# Editing a minibinder against a NadR/Ttd14 AAA domain-containing protein

The target was a NadR/Ttd14 AAA domain-containing protein from Comamonadaceae.

Target sequence: MCLIGAECTGKSTLAQQLAAQTGGQVVPELLRDWCVRHGRTPRRDEQAALMQAQIDAENQALALINQGQGAMLFCECGPLLTAVYSQFYFADNSLLAAAHLHHQSYAMTLWLQPDLPWVADGLQRDGLAVQAAVQHLLGQQLAMHTSVVRVSGVGAARLQAAMFALAHET

Starting binder sequence: MEEFSFRRFEDVEYDPGQEERWRELAAEIIADMSDEEAEEFREELEEDREDYPDNPFLQHVLDVFLEVIDRRLRERQ

Computed backbone of the complex, before any changes:
Amino acid sequence: MCLIGAECTGKSTLAQQLAAQTGGQVVPELLRDWCVRHGRTPRRDEQAALMQAQIDAENQALALINQGQGAMLFCECGPLLTAVYSQFYFADNSLLAAAHLHHQSYAMTLWLQPDLPWVADGLQRDGLAVQAAVQHLLGQQLAMHTSVVRVSGVGAARLQAAMFALAHET
Amino acid sequence: MEEFSFRRFEDVEYDPGQEERWRELAAEIIADMSDEEAEEFREELEEDREDYPDNPFLQHVLDVFLEVIDRRLRERQ
Repeated sequence: MCLIGAECTGKSTLAQQLAAQTGGQVVPELLRDWCVRHGRTPRRDEQAALMQAQIDAENQALALINQGQGAMLFCECGPLLTAVYSQFYFADNSLLAAAHLHHQSYAMTLWLQPDLPWVADGLQRDGLAVQAAVQHLLGQQLAMHTSVVRVSGVGAARLQAAMFALAHET
Repeated sequence: MEEFSFRRFEDVEYDPGQEERWRELAAEIIADMSDEEAEEFREELEEDREDYPDNPFLQHVLDVFLEVIDRRLRERQ
């Protein structure tokens, strides 16, 4: 499962809620931890390594699940979001092919909509212009995939919409 | 959880060749908005400008986006 969307769309919160409801596991977005550890954002030439690290973390989590539990895996952001960031910030489309190839491996994509109050749970924001731009570019890239479900609403309604999508998609 | 007082890619170099790309993007974003939605979006972007005055990349993006929105709203009048 991939949960994808621009900043302030509630990806982490919803991923945690879904894992709690299903007994599944979360693969978190590595970009935030990377920025905290390095005290800066990644450069253009660091995007490919960051995307590969996200892929590797997902593959490792999947291997552990297959060894023990067979639980659902909820992946925050996925490599396609990294590719879209590179597209927007650096005018660099070179990551898209690898990101699309990996994205085909998800059983479903939950595309989170920017329905949340802009300043609600966000401790970090890139601004509304960037949110809109990234969300629009994501929509263009996600159009190439099937099994993409938009998740709208706030609070309990957002979780209910995501749970409904999980129950009614195969 | 990290707190950023600056944008995710704060040190992105400004490239004036990007303005046409940002204009096209802004036009695509607002294409399905009503006039009320576009005006609300405009007001939210002005808040971004005031919240992040020391980010040159974001200020340039906002200048382009606001120009596109303002033009659309004038044409709809």

Every structure and binding outcome described here was predicted by computation, and none was measured.

## Mutant 1: Leu62Ser/Glu75Ala

Both edits lay in helix 4 of the starting binder, the first reference. Leu62 grazed target Ala129, and Glu75 had no stable target contact. Predicted binding was improved, and this mutant became the reference.

Ser62 still only grazed the target, and Ala75 stayed clear. Binder Phe41 gained target Leu128, while binder Val12, Glu44 and Asp48 lost interactions. These contacts did not explain the gain.

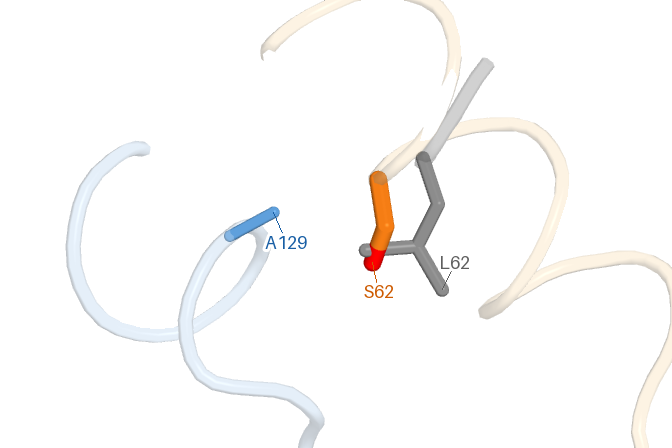
Leu62Ser beside target Ala129, with the old side chain gray, the new one orange and the target blue. Here and below, any dashes link polar atoms that lie close in one sampled model; only those that persist from model to model count as bonds in the text.

## Mutant 2: Glu3Asn/Arg7Glu

Binder Glu3, in the opening loop, brushed target Leu123, and Arg7 in helix 1 brushed target Glu7 and Asp126. Predicted binding was essentially unchanged, so the reference stood.

The new Asn3 and Glu7 lightly touched target Arg125 and Thr41, respectively. Tolerance of a charge reversal suggested that Arg7 gained little from its acidic neighbors.

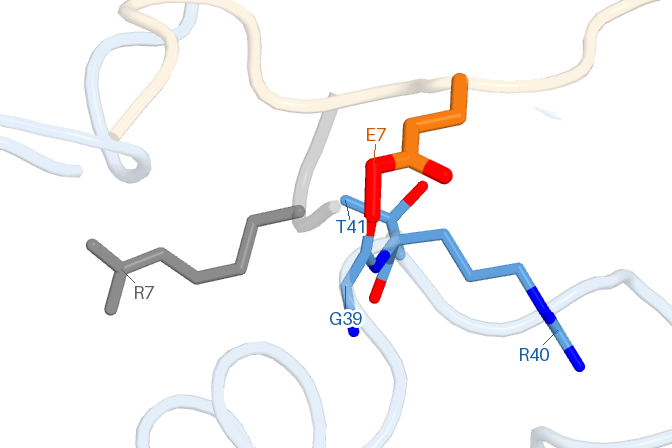
Arg7Glu near target Gly39, Arg40 and Thr41, with the old binder overlaid on the new pose.

## Mutant 3: Phe4Thr/Phe9Tyr/Leu25Ile/Leu45Ser

Binder Phe4 rested on target Cys35 and Val36, and Phe9 on target Thr41, Tyr85 and Tyr89. Leu25 in helix 2 met target Phe88 and Leu137, while Leu45 in helix 3 met target Leu128 and Ala129. The mutant scored below the reference and was dropped.

Tyr9 gained a hydrogen bond to target Gln47 and Ile25 met target Ala133 and Leu137, but Thr4 disengaged and Ser45 only skimmed target Leu128. Lost hydrophobic packing may have outweighed the new bond.

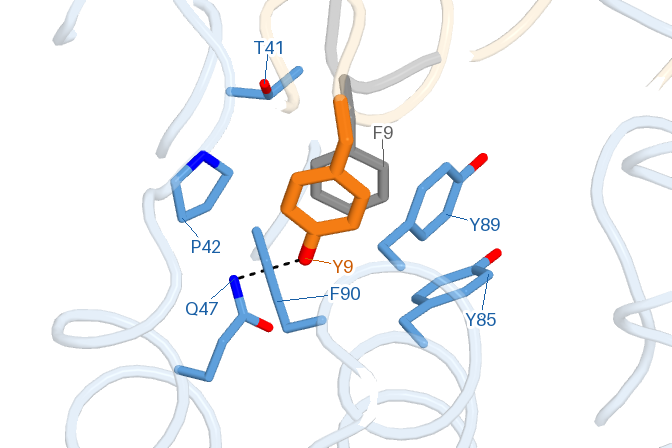
Phe9Tyr among target Thr41, Pro42, Gln47, Tyr85, Tyr89 and Phe90.

## Mutant 4: Phe4Trp/Arg8Ile

Binder Phe4 lay against target Cys35 and Val36, and Arg8 in helix 1 against target Gln124 and Asp126. The pair was computed to be neutral and was not kept.

Trp4 moved to target Arg125. Ile8 touched target Thr41 and Gln124, with its backbone hydrogen-bonded to that threonine. This end of the binder seemed able to trade partners at little cost.

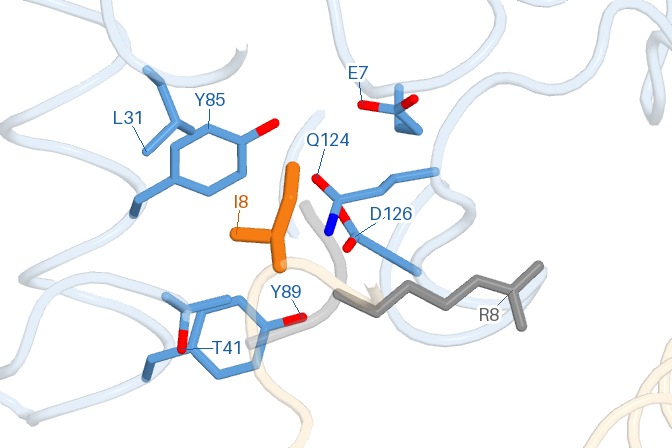
Arg8Ile with target residues including Thr41, Gln124 and Asp126.

## Mutant 5: Gln18Val/Leu25Phe/Glu28Asn/Phe41Tyr

In binder helix 2, Gln18 grazed target Ala91, Leu25 met target Phe88 and Leu137, and Glu28 hydrogen-bonded to target His136 and Gln140. Phe41 in helix 3 covered target Leu128 and Ala132. Predicted binding was sharply reduced, and the reference stayed.

The binder could not be placed reliably, so its new contacts were unknown. Crowding by Phe25 or the shorter reach of Asn28 were plausible causes, but neither was isolated.

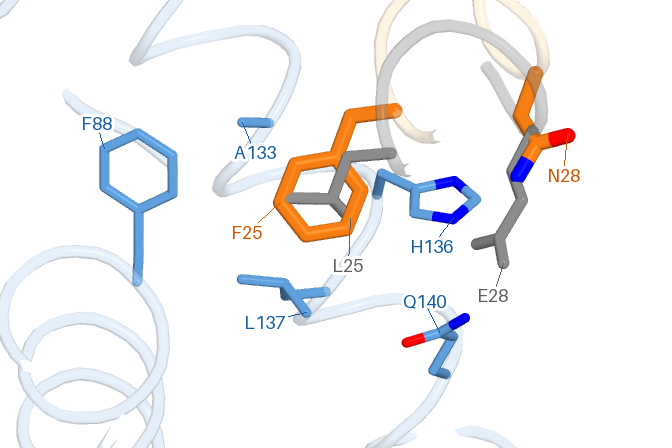
Leu25Phe/Glu28Asn with target Phe88, Ala133, His136, Leu137 and Gln140.

## Mutant 6: Arg8Lys/Val12Ile/Phe57Glu/Ser62Phe

Binder Arg8 contacted target Gln124 and Asp126, and Val12 target Phe90. In helix 4, Phe57 leaned on target Phe88 and Tyr89, and Ser62 brushed target Ala129. The mutant scored about level with the reference, which was retained.

Lys8 met target Thr41, and Ile12 added target Tyr89. Glu57 disengaged, whereas Phe62 settled against target Gly127 and Ala129. New nonpolar contacts may have offset the missing ring at position 57.

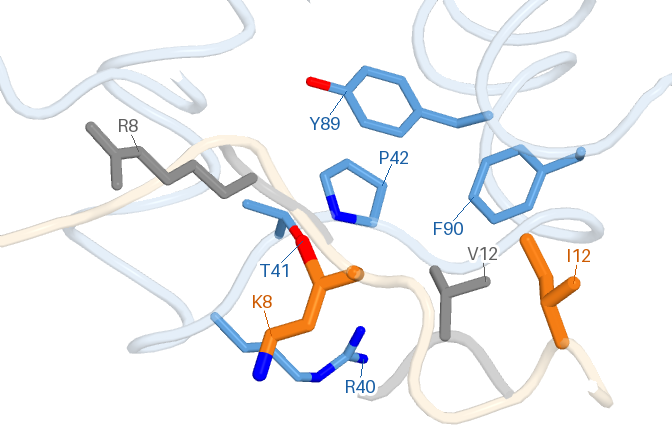
Arg8Lys/Val12Ile near target Thr41, Tyr89 and Phe90, with the old binder overlaid on the new pose.

## Mutant 7: Met1His/Val12Leu/Phe41Trp/Asp48Ile

Binder Met1 had no lasting contact, Val12 touched target Phe90, and Phe41 target Leu128 and Ala132. Asp48 in helix 3 formed a salt bridge with target Arg125 and a hydrogen bond to the backbone of target Leu128. The set was computed to be unfavorable and was discarded.

In a shifted pose, Leu12 disengaged and Trp41 kept the same partners. Ile48 touched target Arg125 and Asp126, but its nonpolar side chain could replace neither polar interaction, which probably contributed.

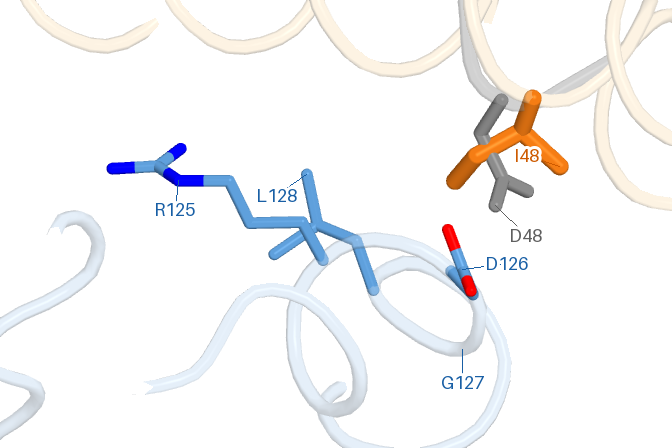
Asp48Ile by target Arg125 through Leu128, with the old binder overlaid on the new pose.

## Mutant 8: Phe4Tyr/Arg8Lys/Glu10Val/Trp22Tyr

Binder Phe4 contacted target Cys35 and Val36, and Arg8 target Gln124 and Asp126. Glu10 skimmed target Gln124, while Trp22 in helix 2 rested on target Phe88. Predicted binding was about unchanged, leaving the reference in place.

The pose moved, bringing Tyr4 to target Leu123, Lys8 to target Leu31 and Val10 near target Thr41. Tyr22 still met target Phe88, suggesting that a smaller aromatic ring could serve there.

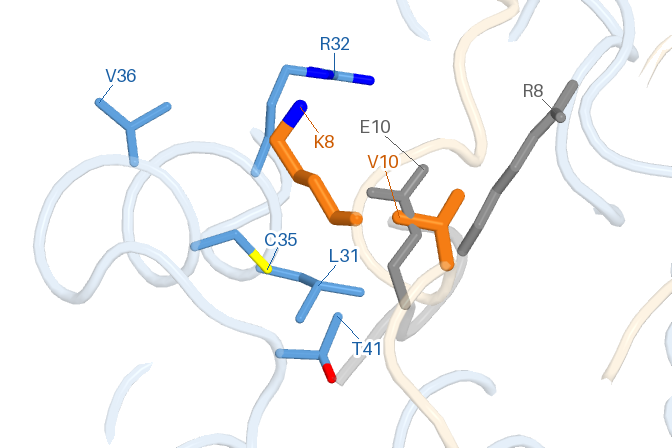
Arg8Lys/Glu10Val near target Leu31, Cys35 and Thr41, with the old binder overlaid on the new pose.

## Mutant 9: Glu2Arg/Ser5Leu/Phe9Arg/Leu25Ile

Binder Glu2 had no stable partner, and Ser5 grazed target Gln124. Phe9 lay on target Thr41, Tyr85 and Tyr89, and Leu25 on target Phe88 and Leu137. The mutant scored above the reference and replaced it.

Arg2 reached target Leu123 and Ile25 added target Ala133, while Leu5 and Arg9 made no lasting contact. As the pose shifted, binder Phe57, Leu58 and Val61 gained target Asp126, Gly127 and Ala129, respectively. Closer seating of helix 4 may have repaid the loss of Phe9. Leu25Ile, also present in the unfavorable mutant 3, could not be credited alone.

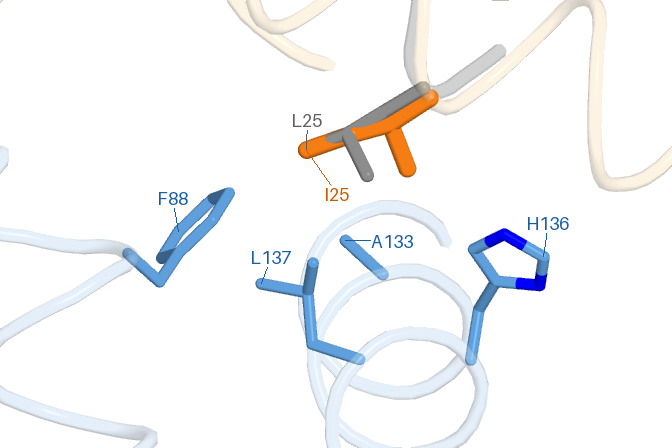
Leu25Ile among target Phe88, Ala133, His136 and Leu137.

## Mutant 10: Phe4Thr/Phe41Leu

In the new reference, binder Phe4 only brushed target Gln124 and Arg125, and Phe41 touched target Ala132. The edits were computed to be neutral and were not carried forward.

Neither new side chain held a contact, so both rings appeared dispensable. Compensation was also possible, since binder Asn55 hydrogen-bonded to the backbone of target Arg125 and binder Phe57 gained target Phe88.

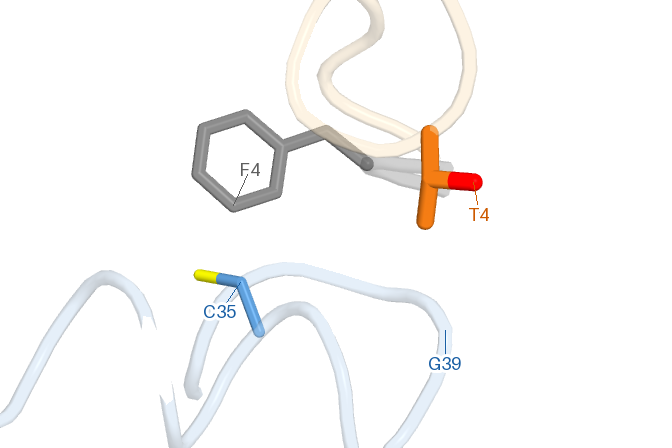
Phe4Thr with target Cys35 and Gly39, the old binder overlaid on the new pose.

## Mutant 11: Met1Asn/Asp48Thr

Binder Met1 skimmed target Arg32 and Gln124, while Asp48 lay against target Leu128 and hydrogen-bonded to its backbone. This mutant scored far below the reference and was set aside.

Neither new residue engaged the target. The pose shifted, and binder Ile25 lost target Phe88, although binder Asp11 gained a salt bridge with target Arg43. Because Met1 had been marginal, the likelier cause was that short, branched threonine failed to replace the aspartate's bond.

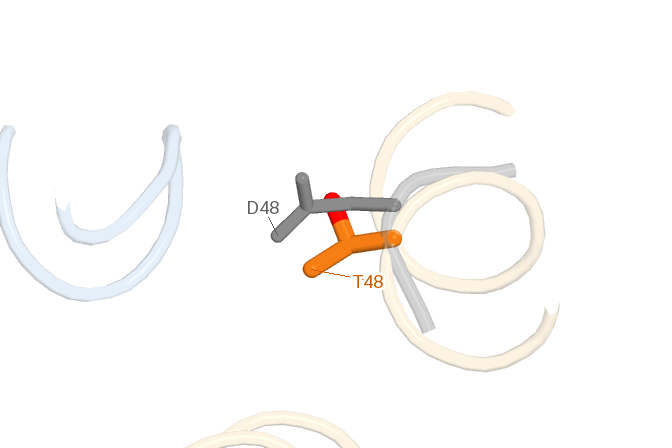
Asp48Thr with the old binder overlaid on the new pose and no target residue near enough to draw.

## Mutant 12: Leu45Ala/Asp48Leu

Binder Leu45 covered target Leu128 and Ala129, and Asp48, one helical turn away, bonded to the backbone of target Leu128. The pair was computed to be strongly unfavorable, and the reference held.

No dependable pose emerged. Alanine offers less nonpolar surface and a leucine side chain cannot hydrogen-bond, so helix 3 plausibly lost both kinds of hold on this patch.

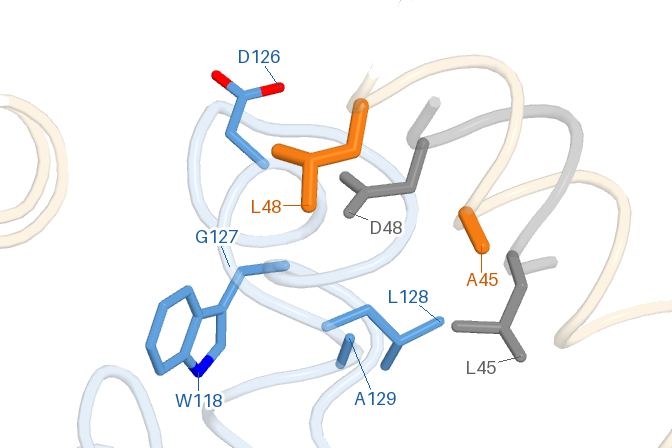
Leu45Ala/Asp48Leu with target Trp118 and Asp126 through Ala129.

## Mutant 13: Arg21Phe/Asp48Ser/Tyr52His/Asn55Leu

Binder Arg21, in helix 2, and Asp48 hydrogen-bonded to the target backbone at Phe88 and Leu128, respectively. In the loop after helix 3, Tyr52 rested on target Trp118 and Ala120, and Asn55 grazed target Arg125 and Asp126. Predicted binding was reduced, so the edits were dropped.

In an altered pose, Ser48 preserved its bond, His52 bonded to the backbone of target Arg125, and Leu55 stayed clear. Phe21 met target Gln87 and Leu137 without a hydrogen bond. Losing the arginine's bond, the tyrosine's packing or the aspartate's charge could each have mattered.

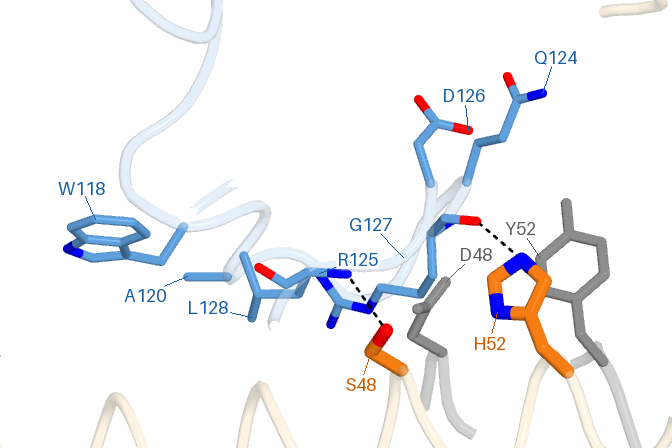
Asp48Ser/Tyr52His with target Trp118, Ala120 and Gln124 through Leu128.

## Mutant 14: Arg8Gly/Arg21Glu/Phe57Asp/Leu58Phe

Binder Arg8 touched target Thr41, and Arg21 bonded to the backbone of target Phe88. Phe57 met target Tyr89, Asp126 and Val130, and Leu58 target Asp126 and Gly127. Predicted binding was greatly reduced, and the reference remained.

Gly8, Glu21 and Asp57 kept only glancing contacts, while Phe58 retained target Gly127. Glutamate cannot donate arginine's hydrogen bond, a possible cause. Removing Phe57 may also have hurt, though mutant 6 had tolerated that in an earlier reference, with Phe62 added.

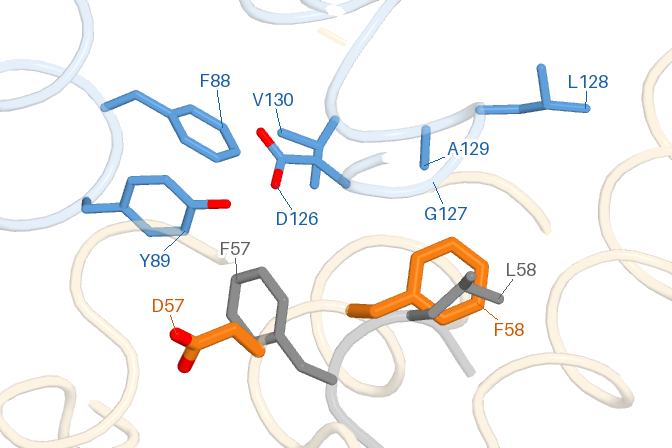
Phe57Asp/Leu58Phe with target Phe88, Tyr89 and Asp126 through Val130.

## Mutant 15: Arg8Met/Arg21Leu/Ile25Arg/Ile29Thr

Binder Arg8 met target Thr41, and Arg21 the backbone of target Phe88. Ile25 sat among target Phe88, Ala133 and Leu137, and Ile29 against target Ala132 and His136. The mutant scored far below the reference and was not adopted.

Met8 kept its partner, Leu21 disengaged, Arg25 bonded to the backbone of target Phe88, and Thr29 touched target Ala132 and Ala133. The pose moved, and binder Glu28 lost its bonds to target His136 and Gln140. Polar residues on this largely hydrophobic face may have unseated helix 2.

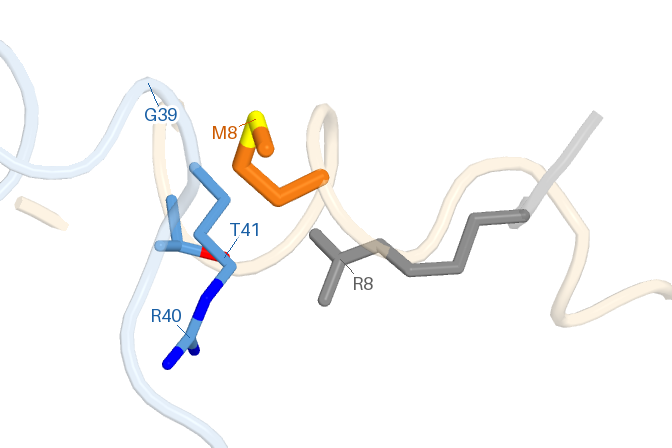
Arg8Met near target Gly39, Arg40 and Thr41, with the old binder overlaid on the new pose.

## Final design

Mutant 9 was the best overall. Carrying Glu2Arg/Ser5Leu/Phe9Arg/Leu25Ile/Leu62Ser/Glu75Ala, it scored above the start and had a confidently predicted interface.

Final sequence: MREFLFRRREDVEYDPGQEERWREIAAEIIADMSDEEAEEFREELEEDREDYPDNPFLQHVSDVFLEVIDRRLRARQ

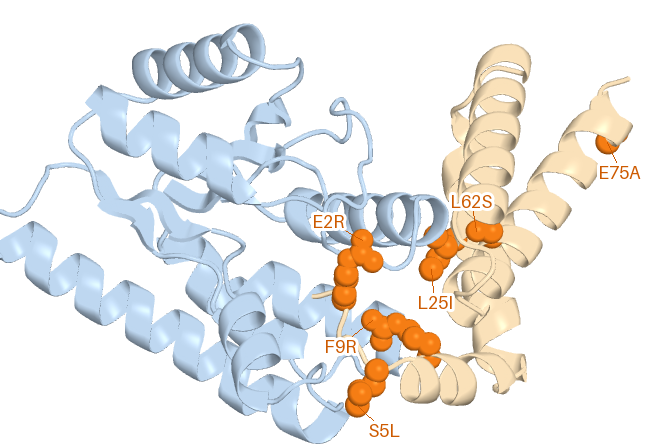
The final complex, with the target pale blue, the binder pale orange and side chains that differ from the start as orange spheres.

## What the predictions favored

On binder helix 2, the predictions favored aliphatic residues at 25 and 29 against target Phe88 and the Ala132 to Leu137 stretch. Hydrogen bonds flanked them, from Arg21 to the backbone of target Phe88 and from Glu28 to target His136 and Gln140. On helix 3, they favored hydrophobic Leu45 beside Asp48, which bonded to the backbone of target Leu128. Binder Tyr52 covered target Trp118 and Ala120, while nonpolar Phe57, Leu58, Val61 and Phe65 lined target Asp126 to Val130.

Binder positions 4 and 8 accepted varied side chains. The changes to avoid were replacing Arg21 or Asp48, shrinking Leu45, and placing a bulky or charged residue at 25. Every mutant with one of these had reduced predicted binding, although each also carried other edits.